The target is the DUF982 domain-containing protein from Hyphomicrobiales, and the binder is an antibody Fv, whose heavy- and light-chain residues carry the prefixes H: and L: and are numbered sequentially along each chain.

Target sequence: MAEDHFEVVTIETDQPGRLANITNTRQAAERLTEKWPAAHKGALYRKAVKACVDHLRGKKDAGAVRKAFIGAAREADIFVREGRHFG

Starting binder sequence: VH: QVQLQETGGGLVQPGGSMKISCVTSGFTDGFPDVSWVRQSPGKGLEWVAEIDDDDPDETTYYAPSVKGRFTVSRDDSQNMVYLQMNNLRAEDTGIYYCAQDDLLEFSLAYWGQGTTVTVSS VL: DIVLTQTPLTLPVSPGQRATISCRASQSLTLGSISLLNWYQQKPGQPPKLLVHAASNLASGVPARFSGSGSGTDFTLTIHPVEPEDFATYYCQQYIADPLTFGGGTKLEIK

Backbone model:
């Protein structure tokens, strides 16, 4: 369940020149809870954490997590792209 | 101040039906997610059902032991949550609590006082 | 279903002593840094009262003598010093998978 794949979301990390590719709820939750920019934990961040927990509980699907995670990443200004190959 | 209060418990025969209610008040951030939890000497605390305030519709969830027999519902205009219990069995006997599920704390943060349901011949 | 096993079932202590209550889960309750394990106190004739959420966060109004710790499958509630009002039954509860489940309880008794 937490390993159900969704189409990749790419975000910036705190390490210069390094990006992270997120494809499932476990990866999203690890980013949100361990590595998220502290100054950017707003309303969309909280919705993303809730979506991850809801997916674990079986209440939401992986698509709901992905959507919420993109919102949180945009709120934090670390969103890079969605999907595997964009030019 | 969040407050919950259950009503409607009593004695019912096996195979019978009963509807219990939960009055909610004091919520400031929309309508809460509400769970029903029951307690009995034989099984302790057991989560039974939940009704969430999800967009676009309210969504309900059930423990396997009651799925198909119990229905949770909500009347926002009266701040009420209901649990309709059908085809009741002796093992459904217990104290039924409604509790607020907290989105940010992932816990059952506020509980009512409980109402007793007794299923006995 | 996730099984939560509490030990001991009964814990006799005197006021002023330390009480340590364990909860072990049949599978991990931790995702990243979130540990979805809660602790509740229940006195006779009362509903459960939330003490700790997310393994270690005290609920509002809970005295500092209560503390929670642990991750993965092993969690602990500690009370020190134990006060007369703390004699009650304590339950752990997981929030990571439906059905939500509770431990069987630990009754803290006066020694």
């Amino acid at each position: 369940m937490a390993e159900d794949h969704f189409e990749v979301v790419t975000i910036e990390t705190d390490q210069p020149g390094r990006l992270a590719n997120i494809t499932n709820t476990r990866q999203a939750a690890e980013r949100l809870t361990e590595k998220w920019p502290a100054a950017h934990k707003g309303a969309l961040y909280r919705k993303a954490v809730k979506a991850c927990v809801d997916h674990l509980r079986g209440k939401k699907d992986a698509g709901a997590v992905r959507k919420a995670f993109i919102g949180a990443a945009r709120e934090a200004d670390i969103f890079v792209r969605e999907g595997r190959h964009f030019g | 101040q969040v407050q919950l209060q259950e009503t409607g418990g009593g004695l019912v025969q096996p195979g019978g039906s009963m509807k219990i209610s939960c009055v909610t008040s004091g919520f400031t951030d929309g309508f809460p997610d509400v769970s029903w939890v029951r307690q009995s000497p034989g099984k302790g605390l057991e989560w039974v059902a939940e009704i969430d305030d999800d967009d676009p519709d309210e969504t309900t969830y059930y423990a396997p032991s009651v799925k198909g027999r119990f229905t949770v519902s909500r009347d926002d205009s009266q701040n009420m949550v209901y649990l309709q219990m059908n085809n009741l069995r002796a093992e459904d006997t217990g104290i039924y609590y409604c509790a607020q599920d907290d989105l940010l704390e992932f816990s059952l943060a506020y509980w009512g006082q409980g109402t007793t349901v007794t299923v006995s011949s | 279903d996730i099984v939560l096993t509490q030990t001991p079932l009964t814990l006799p202590v005197s006021p002023g002593q330390r009480a340590t209550i364990s909860c072990r889960a049949s599978q991990s309750l931790t995702l990243g840094s979130i540990s979805l394990l809660n602790w509740y106190q229940q006195k006779p004739g009362q509903p459960p009262k939330l003490l700790v959420h997310a393994a270690s966060n005290l609920a509002s109004g809970v005295p500092a003598r209560f503390s929670g710790s642990g991750s993965g499958t092993d969690f602990t509630l500690t009370i020190h010093p134990v006060e007369p009002e703390d004699f009650a039954t304590y339950y752990c509860q997981q929030y990571i998978a439906d059905p939500l489940t509770f431990g069987g309880g630990t009754k803290l008794e006066i020694k």

Every structure and every binding outcome described here is a computer prediction; none has been measured.

The first step combines two mutations, H:F106K and L:G32A. H:F106, in CDR-H3, lies against the target's V49, K50 and V53, while L:G32, in CDR-L1, only skims the target's E30, T33 and E34. The double mutant is far less likely to bind, by the model, so the starting design stands. Neither new residue is placed with confidence. A likely factor is that lysine brings a positive charge to a spot shared by two valines and the target's own K50, but the pairing leaves the share of L:G32A unknown.

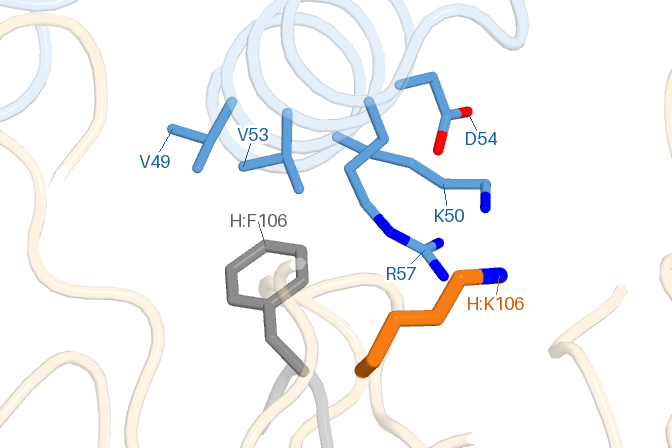
Close-up of H:F106K, with the old side chain gray, the new one orange and the target's residues, including V49, K50 and V53, blue. Throughout, dashed lines are the polar contacts of just the one model drawn; the description keeps to bonds found in a majority of the models.

The next step pairs H:G30P with L:S33A. H:G30, in CDR-H1, has no steady contact with the target. L:S33, in CDR-L1, hydrogen-bonds to the target's T33 through its backbone and to the backbone of T33 through its side chain, and it also rests against E34. By the model, this version is more likely to bind, and both mutations are carried forward. L:A33 keeps the backbone hydrogen bond to T33, adds one to E34, and touches both residues. The serine's side-chain bond therefore seems dispensable, though which mutation brings the gain is not settled; H:P30 still has no steady contact.

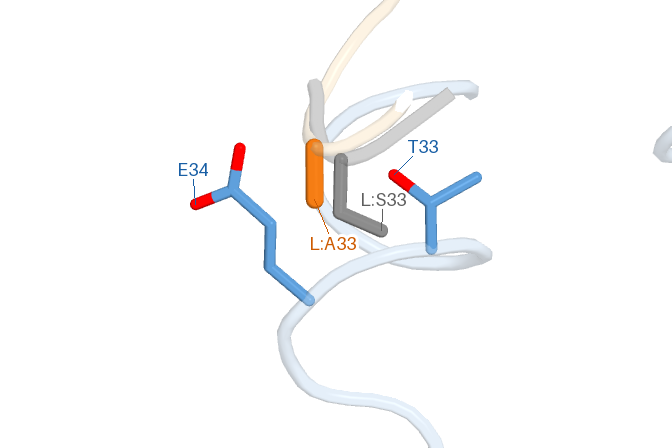
Close-up of L:S33A with the target's T33 and E34.

L:A55G is tried alone. L:A55 sits in CDR-L2 and makes no steady contact with the target. The model rates the mutant about as likely to bind as the best design so far, which is kept. L:G55 is equally remote. A few contacts made by L:L31 and L:A33 disappear in the new model, without a visible effect on the prediction.

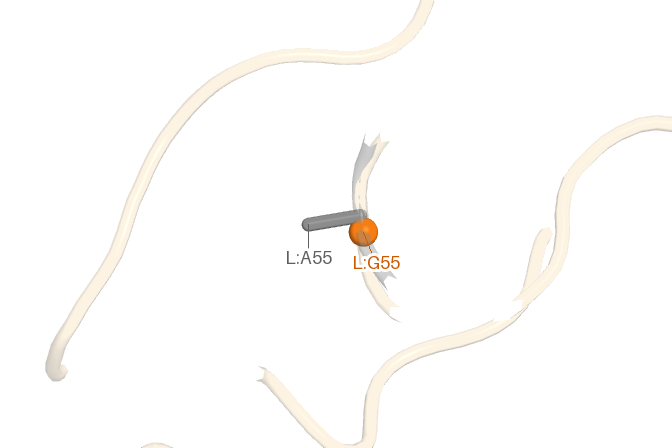
Close-up of L:A55G, where no target residue is close enough to be drawn.

Two mutations come together in the following step: H:L104Y and L:G32H. H:L104, in CDR-H3, rests on the target's R46, and L:G32 grazes A29, E30, T33 and E34. The prediction falls sharply: the pair is far less likely to bind, by the model, and is dropped. Neither tyrosine nor histidine is confidently positioned, so the contacts offer no explanation. One possibility is that histidine is too bulky where glycine sits close to the target, but H:L104Y could equally be at fault.

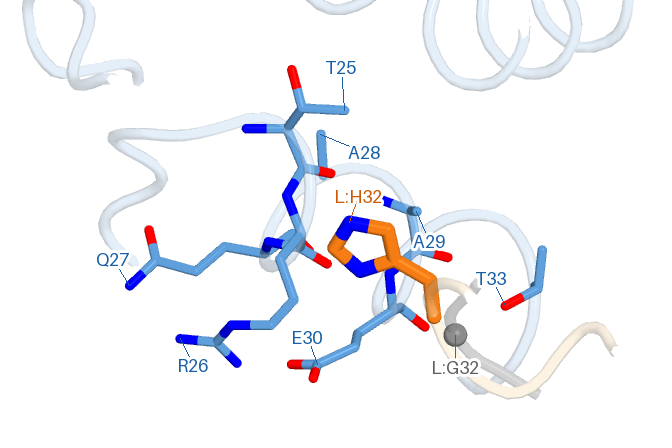
Close-up of L:G32H, laid onto the earlier design's pose, with target residues including A29, E30 and T33.

H:F106M is next, together with L:I34G. H:F106 still covers the target's V49, K50 and V53, and L:I34, in CDR-L1, lies against T33. The model again finds binding far less likely, and the best design so far is unchanged. H:M106 keeps only V53, and L:G34 merely brushes E34. Both positions lose contact, which fits the loss of an aromatic ring at one and of a whole side chain at the other, but their effects cannot be separated.

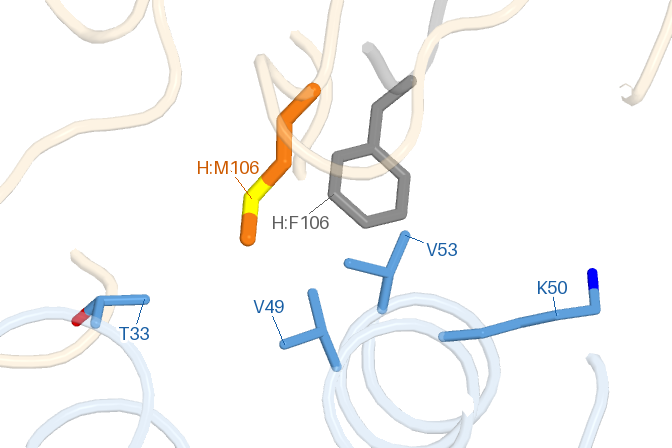
Close-up of H:F106M with the target's T33, V49, K50 and V53.

H:L104D is a single mutation. As before, H:L104 rests its greasy side chain on the target's R46. With aspartate there the design is more likely to bind, by the model, and H:D104 is carried forward. It forms a salt bridge with R46. An acid probably suits this positively charged neighbor better than leucine does.

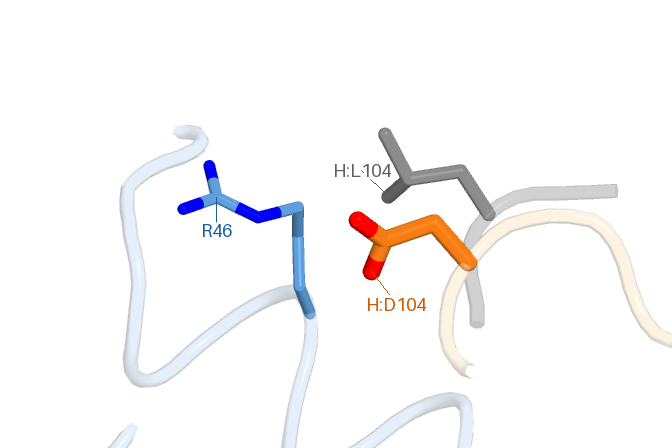
Close-up of H:L104D with the target's R46.

L:I34F, also made alone, enlarges a residue that lies against the target's T33. By the model, the mutant is neither more nor less likely to bind, and isoleucine stays. L:F34 touches T33 just as L:I34 does, and L:A33 gains a backbone hydrogen bond to E34. The position appears to accept either hydrophobic side chain.

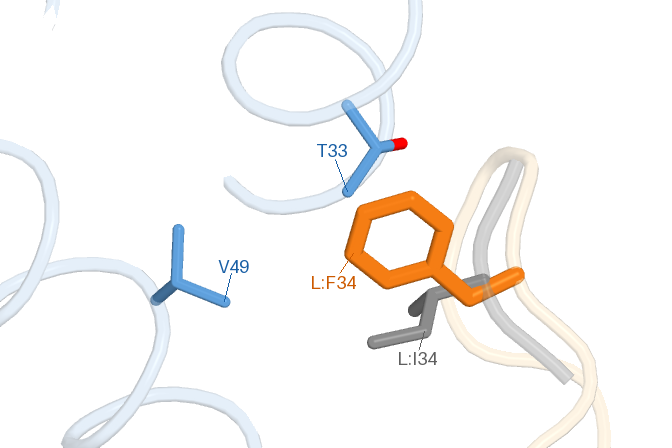
Close-up of L:I34F with the target's T33 and V49.

The next pair is L:G32S and L:I96L. L:G32 skims A29, E30, T33 and E34 on the target; L:I96, in CDR-L3, lies against L56 and shares a backbone-to-backbone hydrogen bond with R57. Binding becomes far less likely, by the model, and both mutations are discarded. The new residues have no reliable placement, so the contacts cannot say why. Serine is still small, but it does add a side chain where glycine has none.

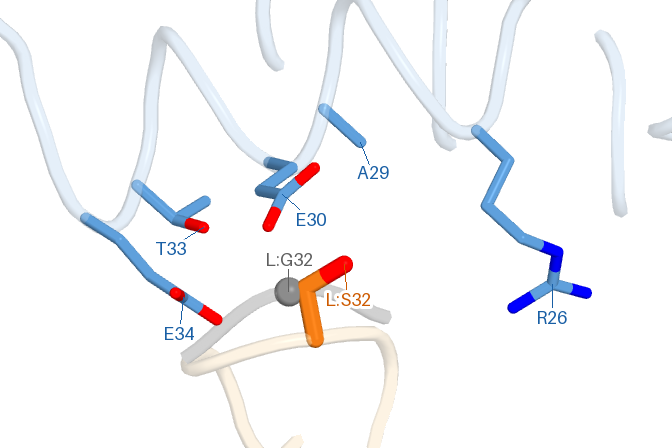
Close-up of L:G32S with target residues including A29, E30, T33 and E34.

H:L103V and L:D98G are made together. H:L103, in CDR-H3, lies against the target's K50. L:D98, in CDR-L3, touches R57 and forms a salt bridge with it. The model sees binding as about equally likely, so neither mutation is kept. H:V103 still covers K50, whereas L:G98 only grazes L56 and R57. The salt bridge between H:D104 and R46 is also lost, while H:D54 gains one with K50. These shifts may offset one another, but the contacts do not prove it.

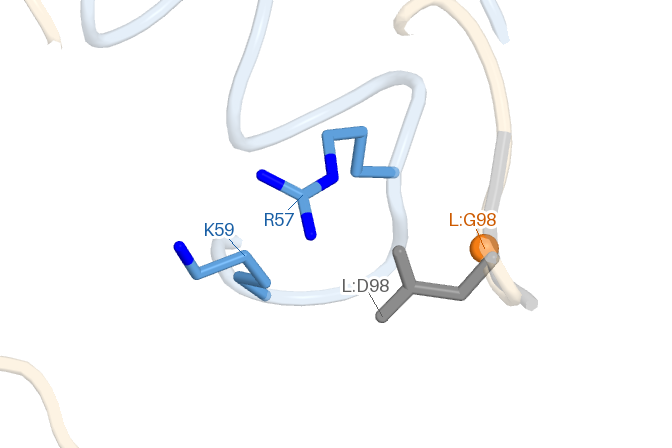
Close-up of L:D98G with the target's R57 and K59.

H:D52P is combined with L:I96V. H:D52, in CDR-H2, forms a salt bridge with the target's K59, and L:I96 has the L56 and R57 contacts already described. This version is less likely to bind, by the model, and the best design so far remains. H:P52 has no steady contact, and L:V96 keeps L56 but loses the backbone bond to R57. H:E58 gains a salt bridge with K60, though it also comes near the target's D54, a like charge. Losing the acid opposite K59 is a plausible cause, but L:I96V may contribute.

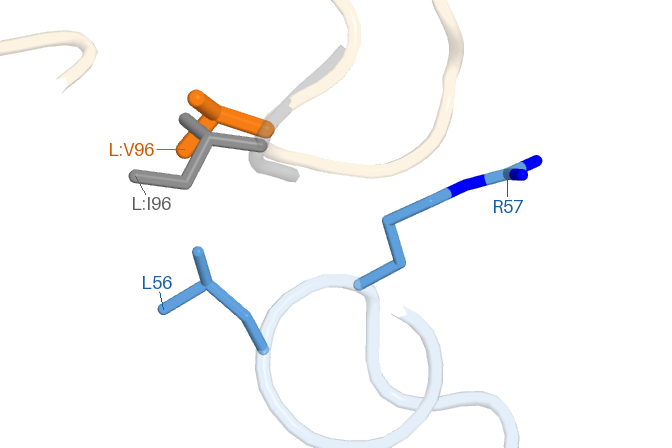
Close-up of L:I96V with the target's L56 and R57.

Another pair joins H:F106D to L:L31F. H:F106 is in its usual place against V49, K50 and V53, and L:L31, in CDR-L1, lies against the target's A29, C52 and L56. The pair is far less likely to bind, by the model, and is not retained. L:F31 touches the same three residues as leucine, while H:D106 only skims its neighbors. This points toward position 106, where a charged side chain is a poor match for two valines, without clearing L:L31F.

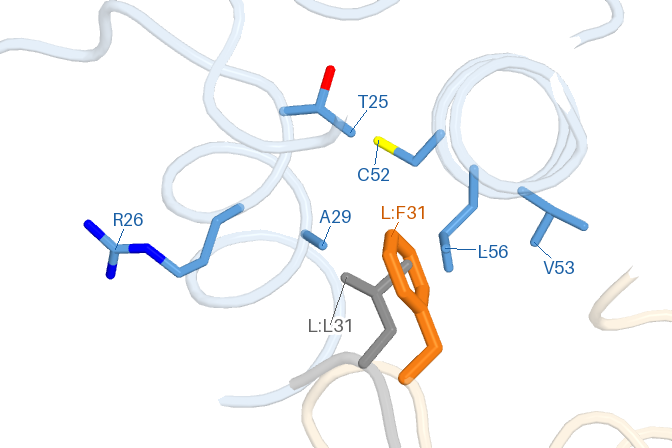
Close-up of L:L31F with target residues including A29, C52 and L56.

L:L31Y then appears with L:D98G. L:L31 contacts A29, C52 and L56 as before, and L:D98 holds its salt bridge with R57. The model makes this design far less likely to bind, and it goes no further. L:Y31 reaches T25, R26, A29 and L56 and hydrogen-bonds to the backbone of R26, but leaves C52; L:G98 hardly meets R57. Since L:D98G made little difference alongside H:L103V, tyrosine is the likelier problem, though the new contacts do not show why.

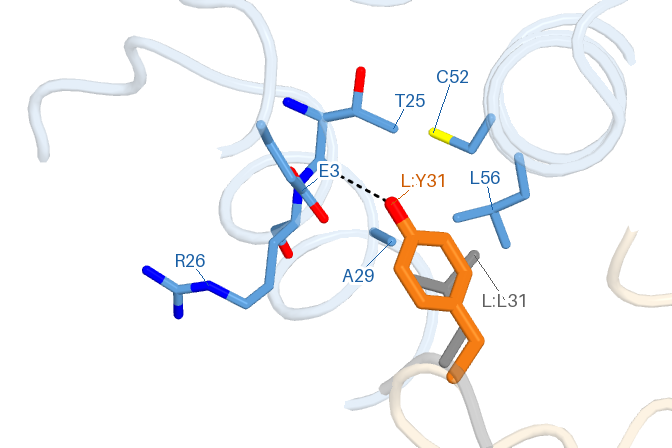
Close-up of L:L31Y with target residues including R26, A29, C52 and L56.

H:D104N and L:I96T are introduced together. H:D104 forms the salt bridge with the target's R46, and L:I96 pairs with R57 through its backbone while resting on L56. Binding is about as likely as before, by the model, and the parent design is kept. H:N104 loses the salt bridge and only grazes R46; L:T96 keeps both of isoleucine's contacts. Threonine thus looks tolerable here, and the R46 salt bridge does not look indispensable.

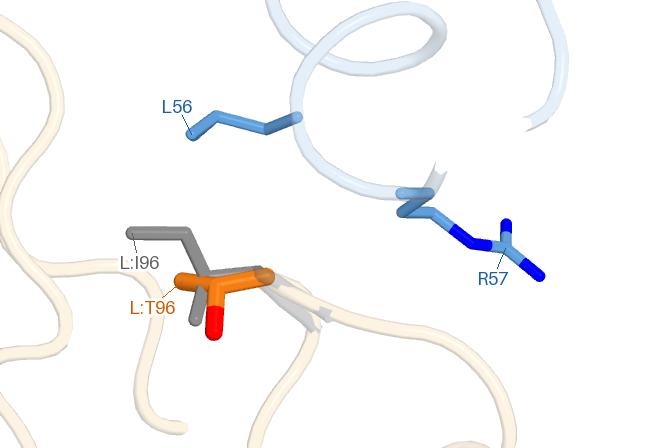
Close-up of L:I96T with the target's L56 and R57.

H:D33T and L:A33D form the next pair. H:D33, in CDR-H1, lightly touches the target's K50 and K59, and L:A33 contacts T33, partly through a backbone hydrogen bond. The double mutant is far less likely to bind, by the model, and is rejected. H:T33 has no steady contact, and L:D33 loses the bond to T33 and sits near E34. Two acids side by side should repel, which probably hurts, although the loss of H:D33 may matter too.

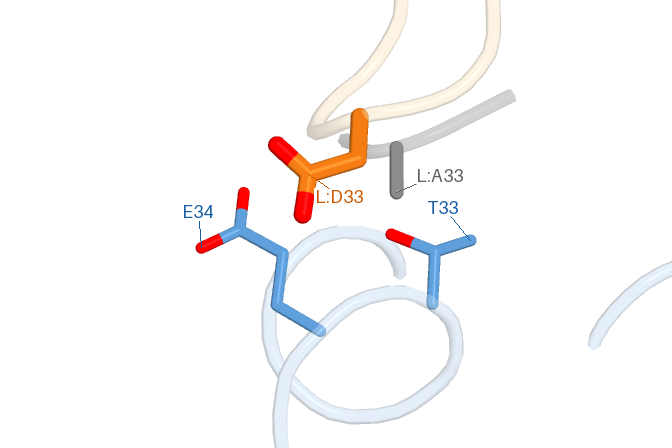
Close-up of L:A33D with the target's T33 and E34.

H:L103V returns, this time with L:D98N. H:L103 lies against K50, and L:D98 has its salt bridge with R57. This combination is more likely to bind, by the model, and both mutations are carried forward. H:V103 keeps its contact with K50, and L:N98 stays against R57 with a hydrogen bond in place of the salt bridge. With the same heavy-chain change, asparagine is predicted to do better than glycine at L:98, perhaps because it still has a polar side chain to offer R57.

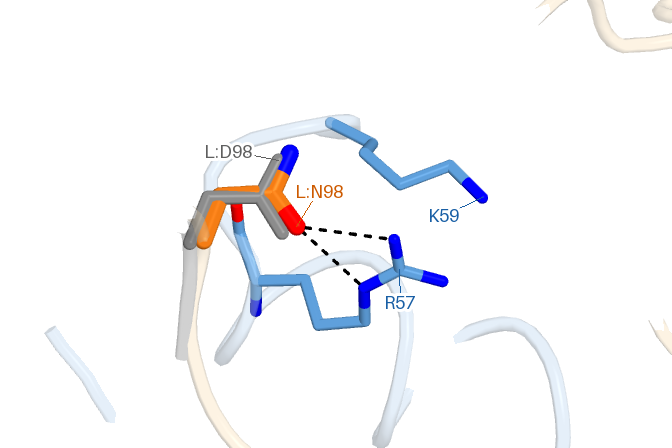
Close-up of L:D98N with the target's R57 and K59.

H:D54E lengthens an acid in CDR-H2 that forms a salt bridge with the target's K60. The model finds no real change in the likelihood of binding, and aspartate stays. H:E54 bridges both K50 and K60 but comes close to the target's D54, while H:D33 loses its salt bridge with K50. The added attraction may be cancelled by these costs.

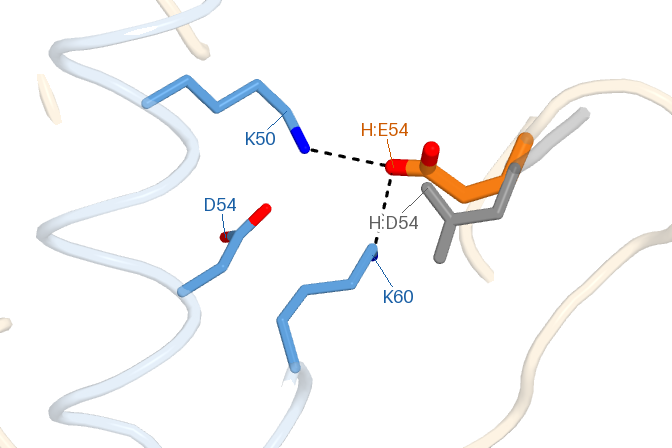
Close-up of H:D54E with the target's K50, D54 and K60.

L:L100S shortens a CDR-L3 leucine that lies against the target's R57. Alone, it makes the design less likely to bind, by the model, and leucine is kept. L:S100 hardly reaches R57, and salt bridges from H:D33 to K50 and from H:D101 to R57 also vanish, as does the hydrogen bond from H:Y61 to the backbone of K59. The small, polar serine probably covers R57 too poorly.

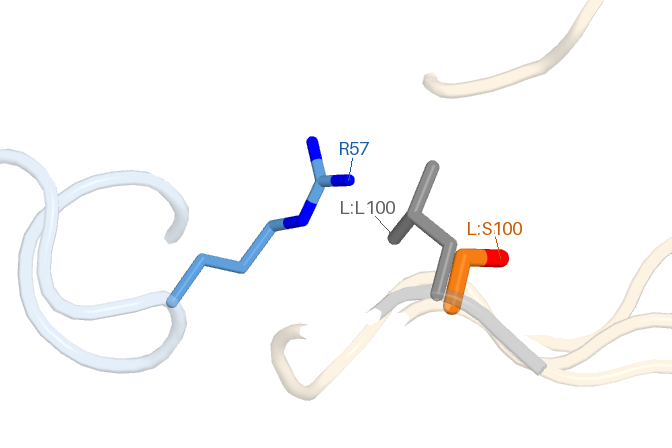
Close-up of L:L100S with the target's R57.

The overall best is therefore the design carrying H:G30P, L:S33A, H:L104D, H:L103V and L:D98N, which the model considers far more likely to bind than the starting one.

Final binder sequence: VH: QVQLQETGGGLVQPGGSMKISCVTSGFTDPFPDVSWVRQSPGKGLEWVAEIDDDDPDETTYYAPSVKGRFTVSRDDSQNMVYLQMNNLRAEDTGIYYCAQDDVDEFSLAYWGQGTTVTVSS VL: DIVLTQTPLTLPVSPGQRATISCRASQSLTLGAISLLNWYQQKPGQPPKLLVHAASNLASGVPARFSGSGSGTDFTLTIHPVEPEDFATYYCQQYIANPLTFGGGTKLEIK

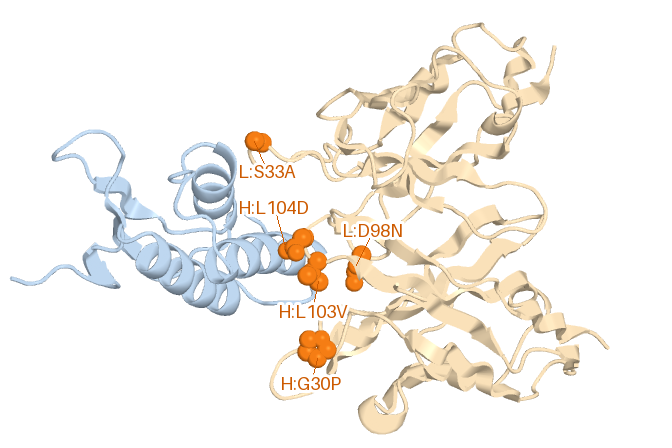
The whole final complex, with the target pale blue, the binder pale orange and the side chains that differ from the start shown as orange spheres.

The predictions favor a binder that joins a hydrophobic center to an acidic rim. At the center, H:F106 covers V49, K50 and V53 on the target's helices; lysine, methionine and aspartate all fare far worse there, though always alongside another mutation. L:L31 is best left as leucine, since phenylalanine and tyrosine appear only in failing pairs. L:I34 can be isoleucine or phenylalanine, and L:L100 should stay hydrophobic against R57.

Around this center, the target offers R46, K50, R57, K59 and K60. Acids at H:33, H:50, H:52, H:54 and H:101 answer these charges in the final model. At H:104, aspartate is predicted to beat leucine, but asparagine in a pair does about as well, so the salt bridge itself may not be essential. L:98 favors a polar asparagine over glycine.

Near T33 and E34, the predictions favor a small, uncharged residue at L:33 and advise against an acid. L:G32 is safest left as glycine: alanine, serine and histidine all accompany large predicted losses, but never alone, so that advice remains tentative.